Client: The target is a DUF952 domain-containing protein. Where does my nanobody sit on it?

Target sequence: MSASEIYKIINKDEWAAAEAAGVFKGASIDLTDGYIHFSTPAQAPETAALHFTGQEGLLLVSVSTDALGDALKWEASRGGDLFPHLYAPLEMSHVTRVDDLPVGTDGKHLFPAHVAAVGESS

Starting nanobody: EVQLVESGGGLVQAGGSLRLSCVASGITIRDLAMAWYRQPPGNERDWVATIKGERLRYADSVKGRFTVSRDNAKNTLYLQMNSLEPEDTATYYCWDWTNDIWGQGTLVTVSS

Modelled complex:
């Protein structure tokens, strides 16, 4: 079970602080849980819908799974699906790209084409 | 004022056991996400284990051999290391993930 890229949805101000520090040590939920929550391409739109609906000022941070090693665990969450959990801080050098994640007119976030294409493929 | 102090490291033969301690002062660790990391000589720090409440998680390389635990009365985090191998040689650090505080480390050397 693996995706080659995984995504973090995060507020712009929080990400700016991580960039300044050279490392992302987790958003508030990550600090509470003791691992950084990520989503696969297929999971990211649902994550946005469940936890971020209507929120502006968000970024989609892309990370290659190859860079993360043993600290990346694929663990069952509610519903039985495996979600990527990183048991380490995220180094800026492992980030492949950062995209704006704007809110559309229906209140849902507009994902970059590369993520939406994966979710639309069959 | 907030400090994490690791101890219990040393030289041990392969197949042996060692228990590391991380004593916290200036903060109560009971409800915090706490972790053990290790830095092998000449390498980056690697995650070893995490404890949060009753949730325990381990790197695959140590699963079944290492056990993380917490004694709330002593405000101390432990790492029990069994069936030690030379590749377990490293400086071991405890980390308060919640507050981003690291200890200074304790050296474990496993000889063949």
């Amino acid at each position: 079970m693996s995706a080659s890229e995984i995504y973090k949805i995060i507020n712009k101000d929080e990400w700016a602080a991580a960039e300044a520090a050279g490392v992302f040590k987790g958003a508030s939920i990550d600090l509470t849980d003791g691992y950084i929550h990520f989503s696969t391409p297929a999971q990211a739109p649902e994550t946005a819908a469940l936890h971020f609906t209507g929120q502006e000022g968000l970024l989609l941070v892309s990370v290659s799974t190859d860079a993360l090693g043993d600290a990346l665990k694929w663990e069952a969450s509610r519903g039985g699906d495996l979600f990527p959990h990183l048991y380490a801080p995220l180094e800026m050098s492992h980030v492949t790209r950062v995209d704006d994640l704007p809110v559309g007119t229906d209140g849902k976030h507009l994902f970059p084409a590369h993520v939406a294409a994966v979710g639309e493929s069959s | 004022e907030v400090q994490l102090v690791e101890s219990g490291g040393g030289l041990v033969q392969a197949g042996g056991s060692l228990r590391l301690s991380c004593v916290a002062s200036g903060i109560t660790i009971r409800d915090l996400a706490m972790a053990w990391y290790r830095q092998p000589p000449g390498n980056e720090r690697d995650w070893v284990a995490t404890i949060k409440g009753e949730r325990l998680r381990y790197a695959d390389s140590v699963k079944g051999r290492f056990t993380v635990s917490r004694d709330n009365a002593k405000n101390t985090l432990y790492l029990q290391m069994n069936s030690l191998e030379p590749e377990d040689t490293a400086t071991y650090y405890c980390w308060d993930w919640t507050n981003d505080i690291w200890g200074q480390g304790t050296l474990v050397t496993v000889s063949s």

Consultant: The site spans target K25, L31 to Y35, D70 to E75, and Y87 to P89. Binder Y37, W47, T50, R57 and W97 gather around target Y87. Numbering is sequential along each chain, not an antibody scheme. All structures and outcomes here are predictions, with no measured affinities behind them.

Client: The first trial is D100F in CDR3, replacing an aspartate that forms a salt bridge with target K25. What happens?

Consultant: It outperforms the start in silico and is carried forward. F100 lies against target K25 and P89, while binder K52 and W97 gain hydrogen bonds to the backbone of target T32 and G34, and W97 loses one to K25. Covering the proline ring and lysine's hydrocarbon stem is probably worth more than an exposed charge pair.

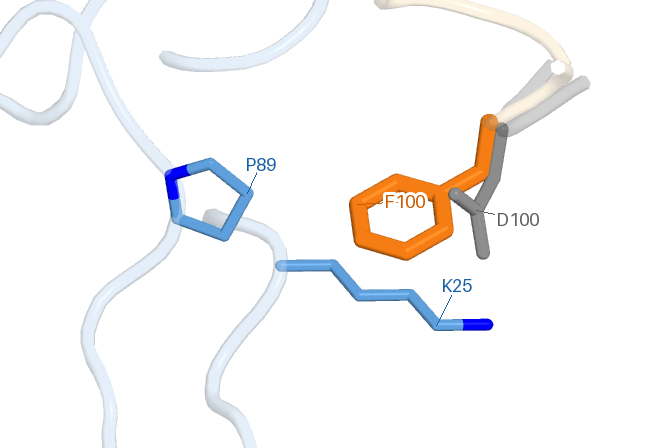
D100F beside target K25 and P89, with the old side chain gray, the new one orange and target residues blue. Dashes in these pictures mark polar contacts in a single prediction; the discussion ignores those that don't recur across predictions.

Client: And A33Y+R57E+F100Y? A33 in CDR1 grazes target L31 to G34, R57 in CDR2 pairs with target E75 and rests on Y87, and F100 covers target K25 and P89.

Consultant: It underperforms the best design so far by a wide margin in silico. No reliable pose emerges, so crowding at binder position 33 and repulsion from target E75 are only possibilities.

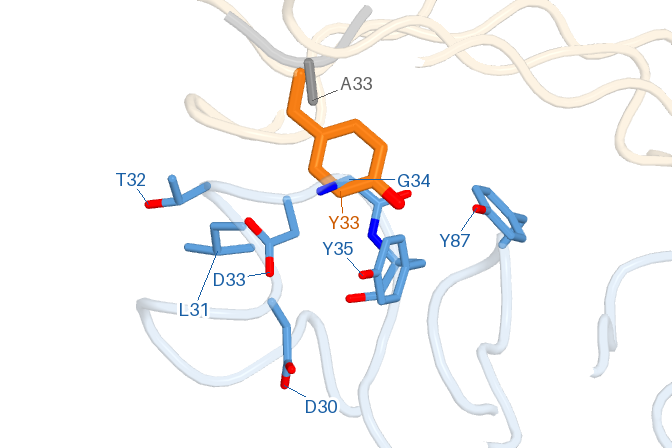
A33Y, overlaid on the earlier pose, near target D30 to Y35 and Y87.

Client: What about T50I+A59T in CDR2? T50 leans on target Y87, and A59 brushes target D70.

Consultant: The pair is predicted to destabilize the complex greatly. The binder cannot be placed with confidence; isoleucine may be too bulky, but neither mutation is isolated.

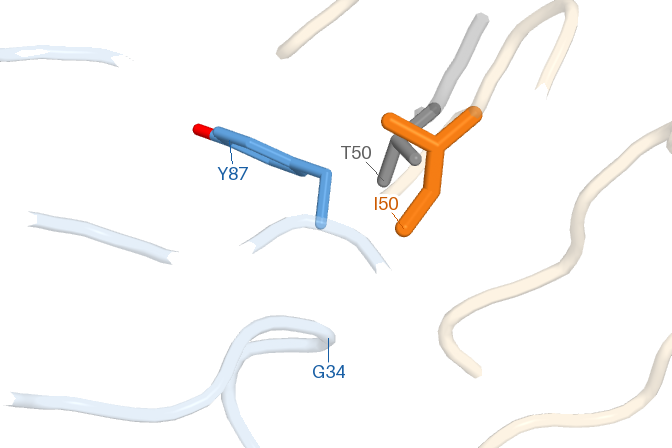
T50I with target G34 and Y87.

Client: Next is R55K+R57I. R55 hydrogen-bonds to the backbone of target D33, and R57 contacts target E75 and Y87.

Consultant: Expected affinity is about the same, so neither is kept. K55 takes over the salt bridge to target E75 and hydrogen-bonds to Y87, while I57 lies along target K73, E75 and Y87. Together they may replace what R57 supplies.

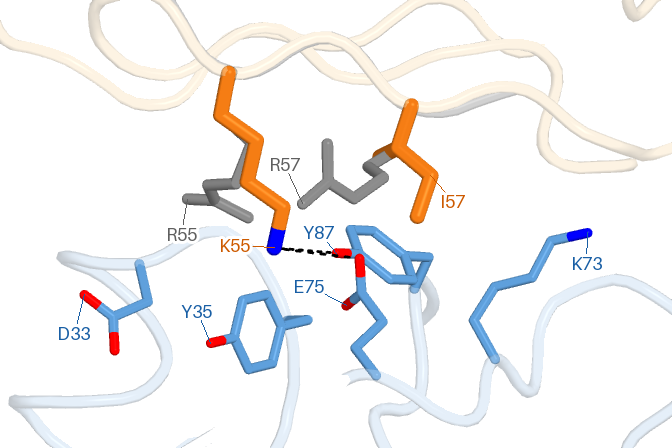
R55K+R57I among target D33, Y35, K73, E75 and Y87.

Client: How does Y58V+A59P+T98A fare? The Y58 backbone hydrogen-bonds to target K73, while A59 and T98 skim target D70 and L31, respectively.

Consultant: It ties in silico with the best design so far, which stays. Backbone hydrogen bonds to target K73 and D70 disappear, suggesting that this edge of the interface is forgiving.

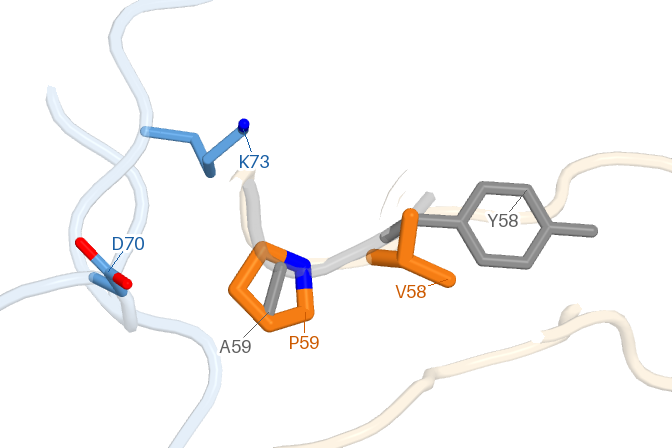
Y58V+A59P near target D70 and K73.

Client: And T98F+F100Q in CDR3, where T98 grazes target L31 and F100 meets target K25 and P89?

Consultant: Predicted stability hardly moves, and the pair is dropped. Binder F98, Q100 and W97 all press on target L31, and Q100 retains K25, perhaps offsetting its lost contact with P89.

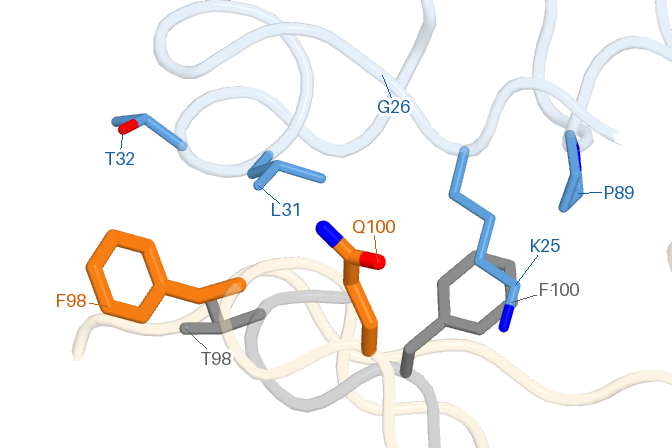
T98F+F100Q with target K25, L31 and P89.

Client: What of A33Y+Y58S? A33 sits lightly against target L31 to G34, and Y58 has its backbone bond to target K73.

Consultant: A large reduction in affinity is expected, with no trustworthy pose. Both variants containing A33Y do badly, hinting that tyrosine lacks room there, though it never appears alone.

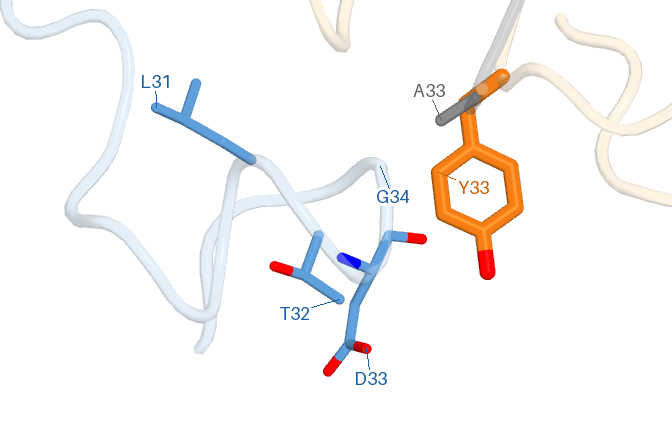
A33Y beside target L31, T32, D33 and G34.

Client: Then T50K+W97Y+F100W? T50 touches target Y87, and F100 target K25 and P89. W97 nestles among target G34 to I36 and Y87 to P89, hydrogen-bonding to the G34 backbone.

Consultant: This severely underperforms in silico and yields no dependable pose. Losing the well-connected tryptophan is a plausible cause, but either accompanying mutation could contribute.

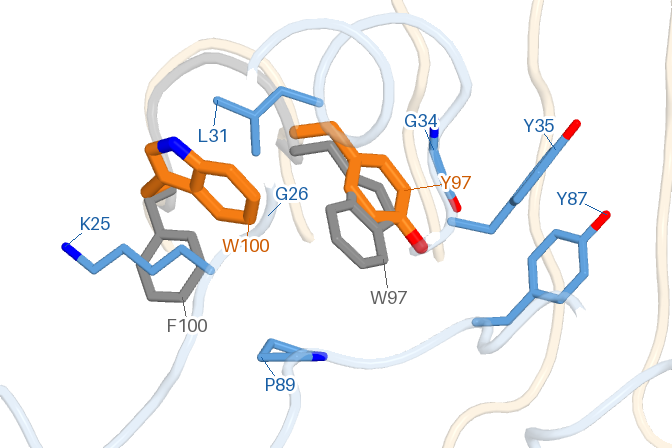
W97Y+F100W, overlaid on the earlier pose, with target K25, L31, G34, Y35, Y87 and P89.

Client: What does T98L do alone, given the threonine's faint contact with target L31?

Consultant: It leaves predicted affinity essentially unchanged and is not adopted here. Leucine also only skims target L31, so it probably buries little extra surface.

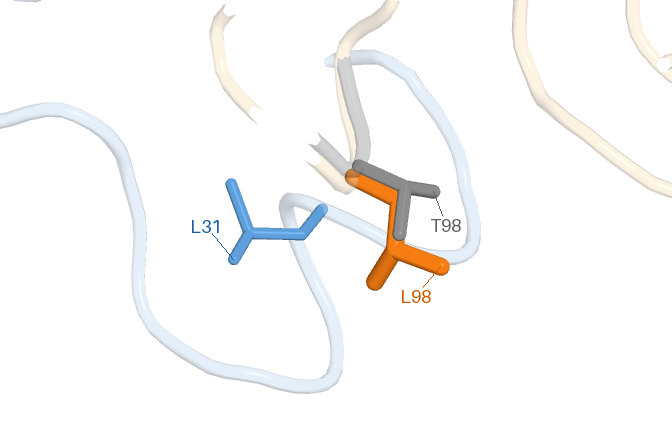
T98L next to target L31.

Client: And T50I+R55P+A59V? These CDR2 residues respectively rest on target Y87, bond to the D33 backbone and brush D70.

Consultant: Strong destabilization of the complex is predicted. The pose is uncertain, but T50I is again a suspect, and proline could distort the loop.

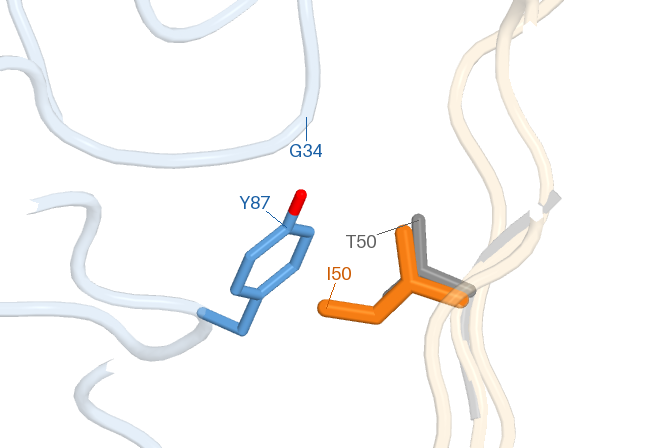
T50I, overlaid on the earlier pose, with target G34 and Y87.

Client: How about R55K+W95F? R55 bonds to the backbone of target D33, and W95 in CDR3 now only grazes target P89.

Consultant: The pair is expected to enhance affinity and joins D100F in the best design so far. K55 forms a salt bridge with target E75, while F95 remains in marginal contact with target P89. A second positive charge alongside binder R57 may help, although the two mutations cannot be credited separately.

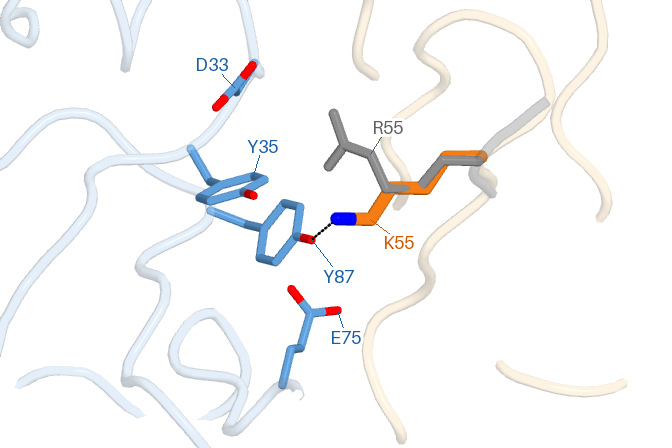
R55K among target D33, Y35, E75 and Y87.

Client: From there, K55N+R57G+F95L? K55 and R57 both pair with target E75, R57 also lies on target Y87, and F95 brushes target P89.

Consultant: It underperforms in silico. Both salt bridges vanish, G57 scarcely reaches target Y87, and N55 and L95 make no lasting contact. The shorter side chains probably leave too little against the target.

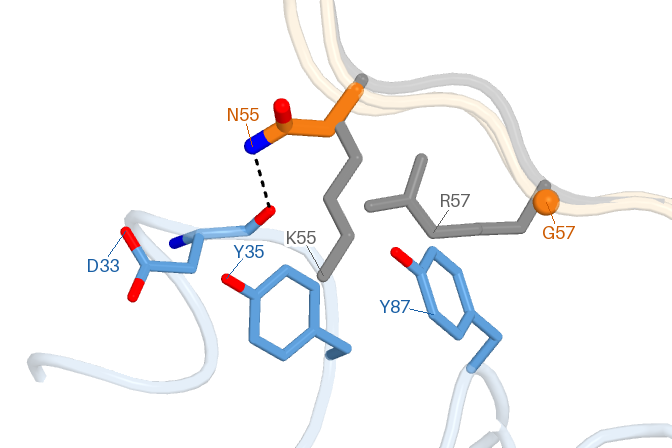
K55N+R57G, with the old binder overlaid on the new pose, near target D33, Y35 and Y87.

Client: Next is R57S+W97F. R57 engages target E75 and Y87, while W97 spans target L31, G34 to I36 and Y87 to P89.

Consultant: Affinity is expected to be sharply reduced. S57 hydrogen-bonds to target Y87 but gives up E75. F97 loses target I36, Y87 and P89 and, lacking the indole NH, cannot bond to G34. Either set of losses could be responsible.

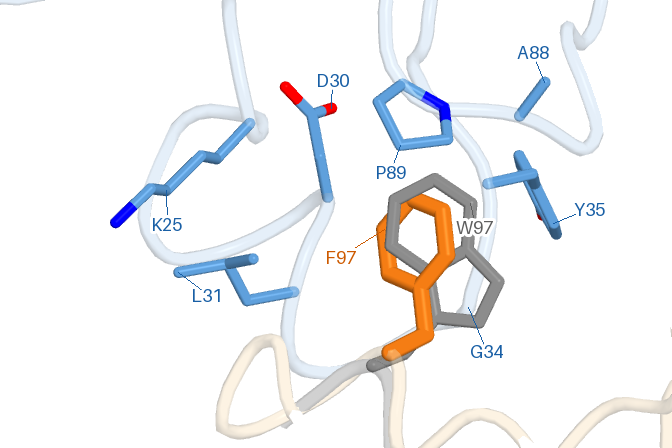
W97F with target L31, G34, Y35, A88 and P89.

Client: And T50S+Y58H+T98L? T50 rests on target Y87, Y58 skims target K73, and T98 now hydrogen-bonds to the backbone of target L31.

Consultant: The combination is predicted to stabilize the complex, and all three are carried forward. S50 still meets target Y87, while H58 and L98 touch the target only lightly. The contacts do not explain the gain.

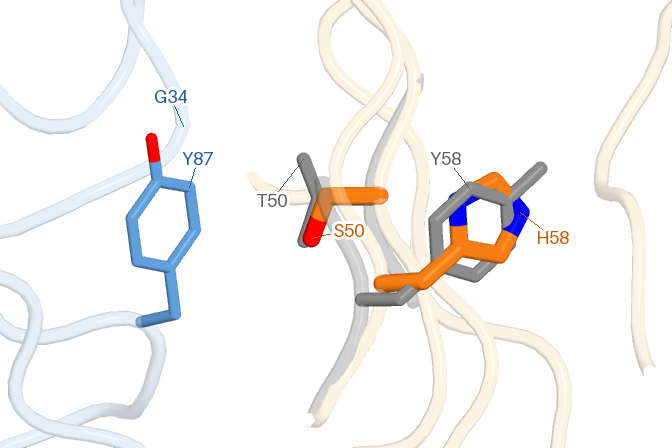
T50S+Y58H with target G34 and Y87.

Client: What follows from S50Q+F100M? S50 contacts target Y87, and F100 now covers target V23, K25 and P89.

Consultant: It greatly underperforms the best design so far in silico. Q50 adds a hydrogen bond to the backbone of target G34, while M100 trades target V23 and P89 for L31. The extra bond may not repay tighter crowding and the missing ring.

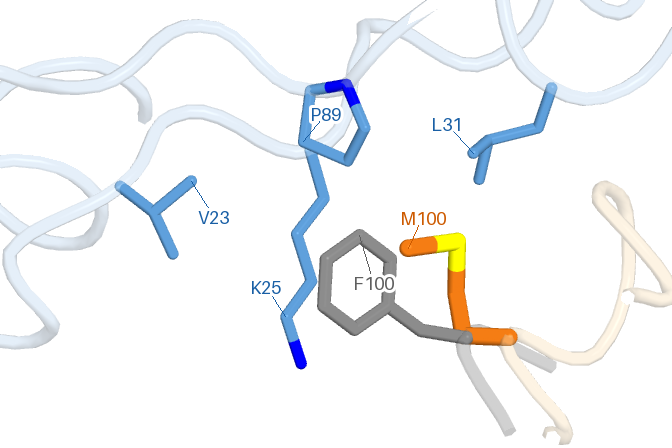
F100M among target V23, K25, L31 and P89.

Client: And K55I+H58Q? In this design K55 only brushes target Y35, E75 and Y87, and H58 grazes target K73.

Consultant: Computed stability is much the same, so neither is retained. I55 has no steady partner, and Q58 makes a backbone hydrogen bond to target K73. Both side chains appear peripheral.

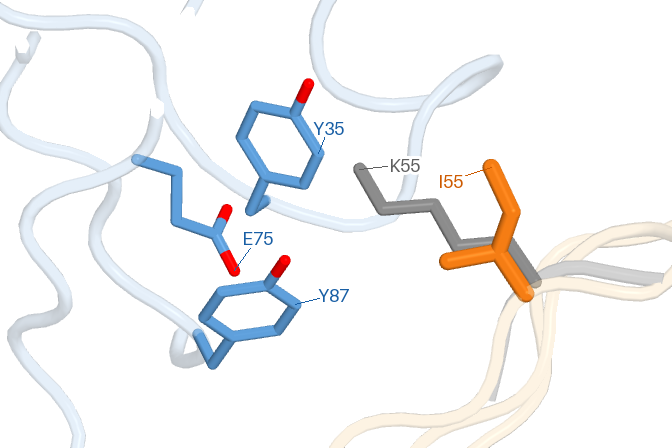
K55I near target Y35, E75 and Y87.

Client: What about F100M alone, replacing the ring against target V23, K25 and P89?

Consultant: It is expected to reduce affinity. Methionine keeps target K25 and P89 but loses V23, and a flexible chain probably covers this patch less well than a flat ring. The loss is milder than with S50Q+F100M, suggesting that S50Q carries its own cost.

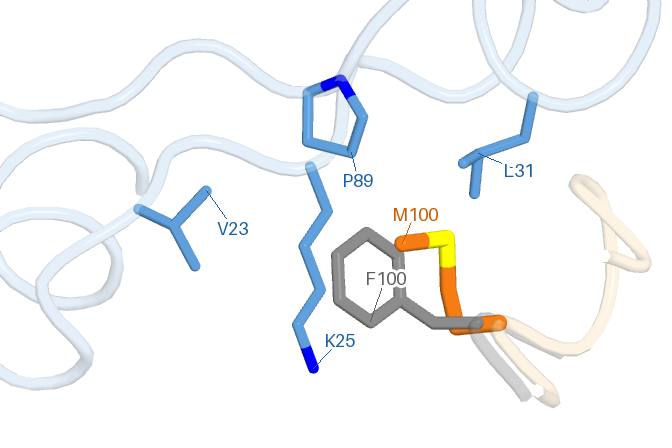
F100M beside target V23, K25, L31 and P89.

Client: And L98D, where the leucine makes only glancing contact with target L31?

Consultant: It is predicted to destabilize the complex severely. D98 still grazes target L31, but neighboring binder W97 loses both its L31 contact and its hydrogen bond to target G34. A charge beside this hydrophobic patch may unsettle the tryptophan.

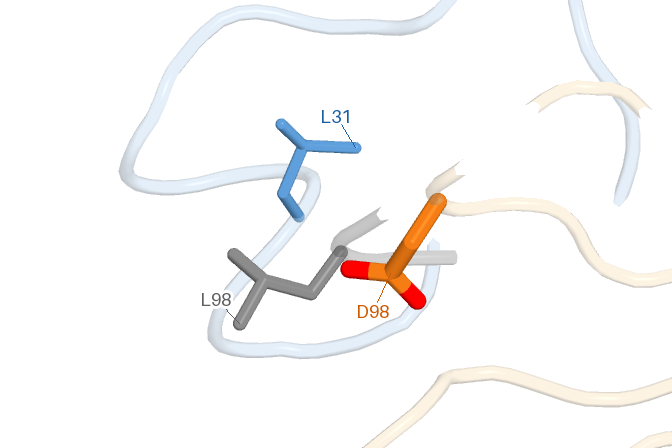
L98D next to target L31.

Client: How does S50N+R57E+F95G do? S50 and R57 lie on target Y87, R57 pairs with target E75, and F95 now rests on target P89.

Consultant: In silico, it underperforms heavily. N50 bonds to the backbone of target G34, and E57 pairs with target K73 but sits near the like-charged E75. Binder G95 and W97 both lose target P89. Repulsion and lost packing probably outweigh the new polar contacts.

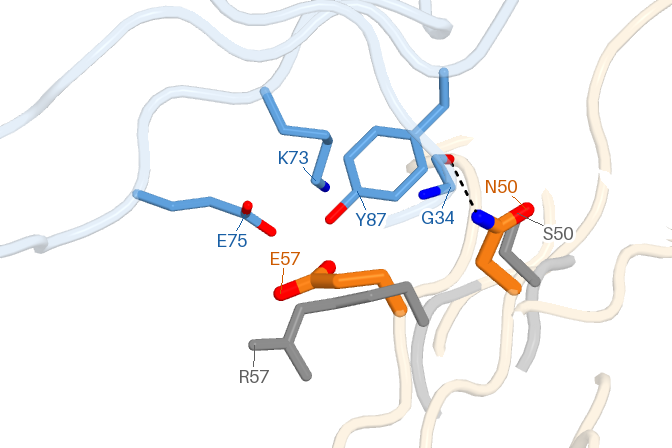
S50N+R57E with target G34, K73, E75 and Y87.

Client: Which design is best overall?

Consultant: The one carrying T50S+R55K+Y58H+W95F+T98L+D100F, which far outperforms the start in silico and has a confidently predicted interface.

Final nanobody: EVQLVESGGGLVQAGGSLRLSCVASGITIRDLAMAWYRQPPGNERDWVASIKGEKLRHADSVKGRFTVSRDNAKNTLYLQMNSLEPEDTATYYCFDWLNFIWGQGTLVTVSS

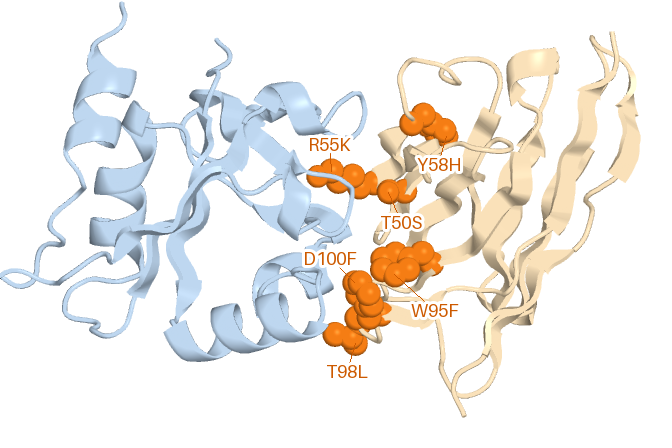
The final complex, with the target pale blue, the binder pale orange and side chains that differ from the start as orange spheres.

Client: So what does this target want from a binder?

Consultant: The predictions favor aromatic CDR3 side chains: W97 between target G34 to I36 and Y87 to P89, F100 over target V23, K25 and P89, and F95 against target P89. In CDR2, they favor a small residue at 50 beside target Y87 and a positive charge near target E75, supplied by R57, though K55 with I57 appears able to substitute. Binder Y37, W47, K52 and D60 also carry contacts but are never varied, while positions 55 and 58 accept several side chains.

They argue against aspartate at binder position 98, where several uncharged residues are tolerated, and methionine at 100. Less firmly, because the evidence comes from combined mutations, they disfavor tyrosine at 33, residues larger than threonine at 50, glutamate or very short side chains at 57, losing the ring at 95, and replacing W97.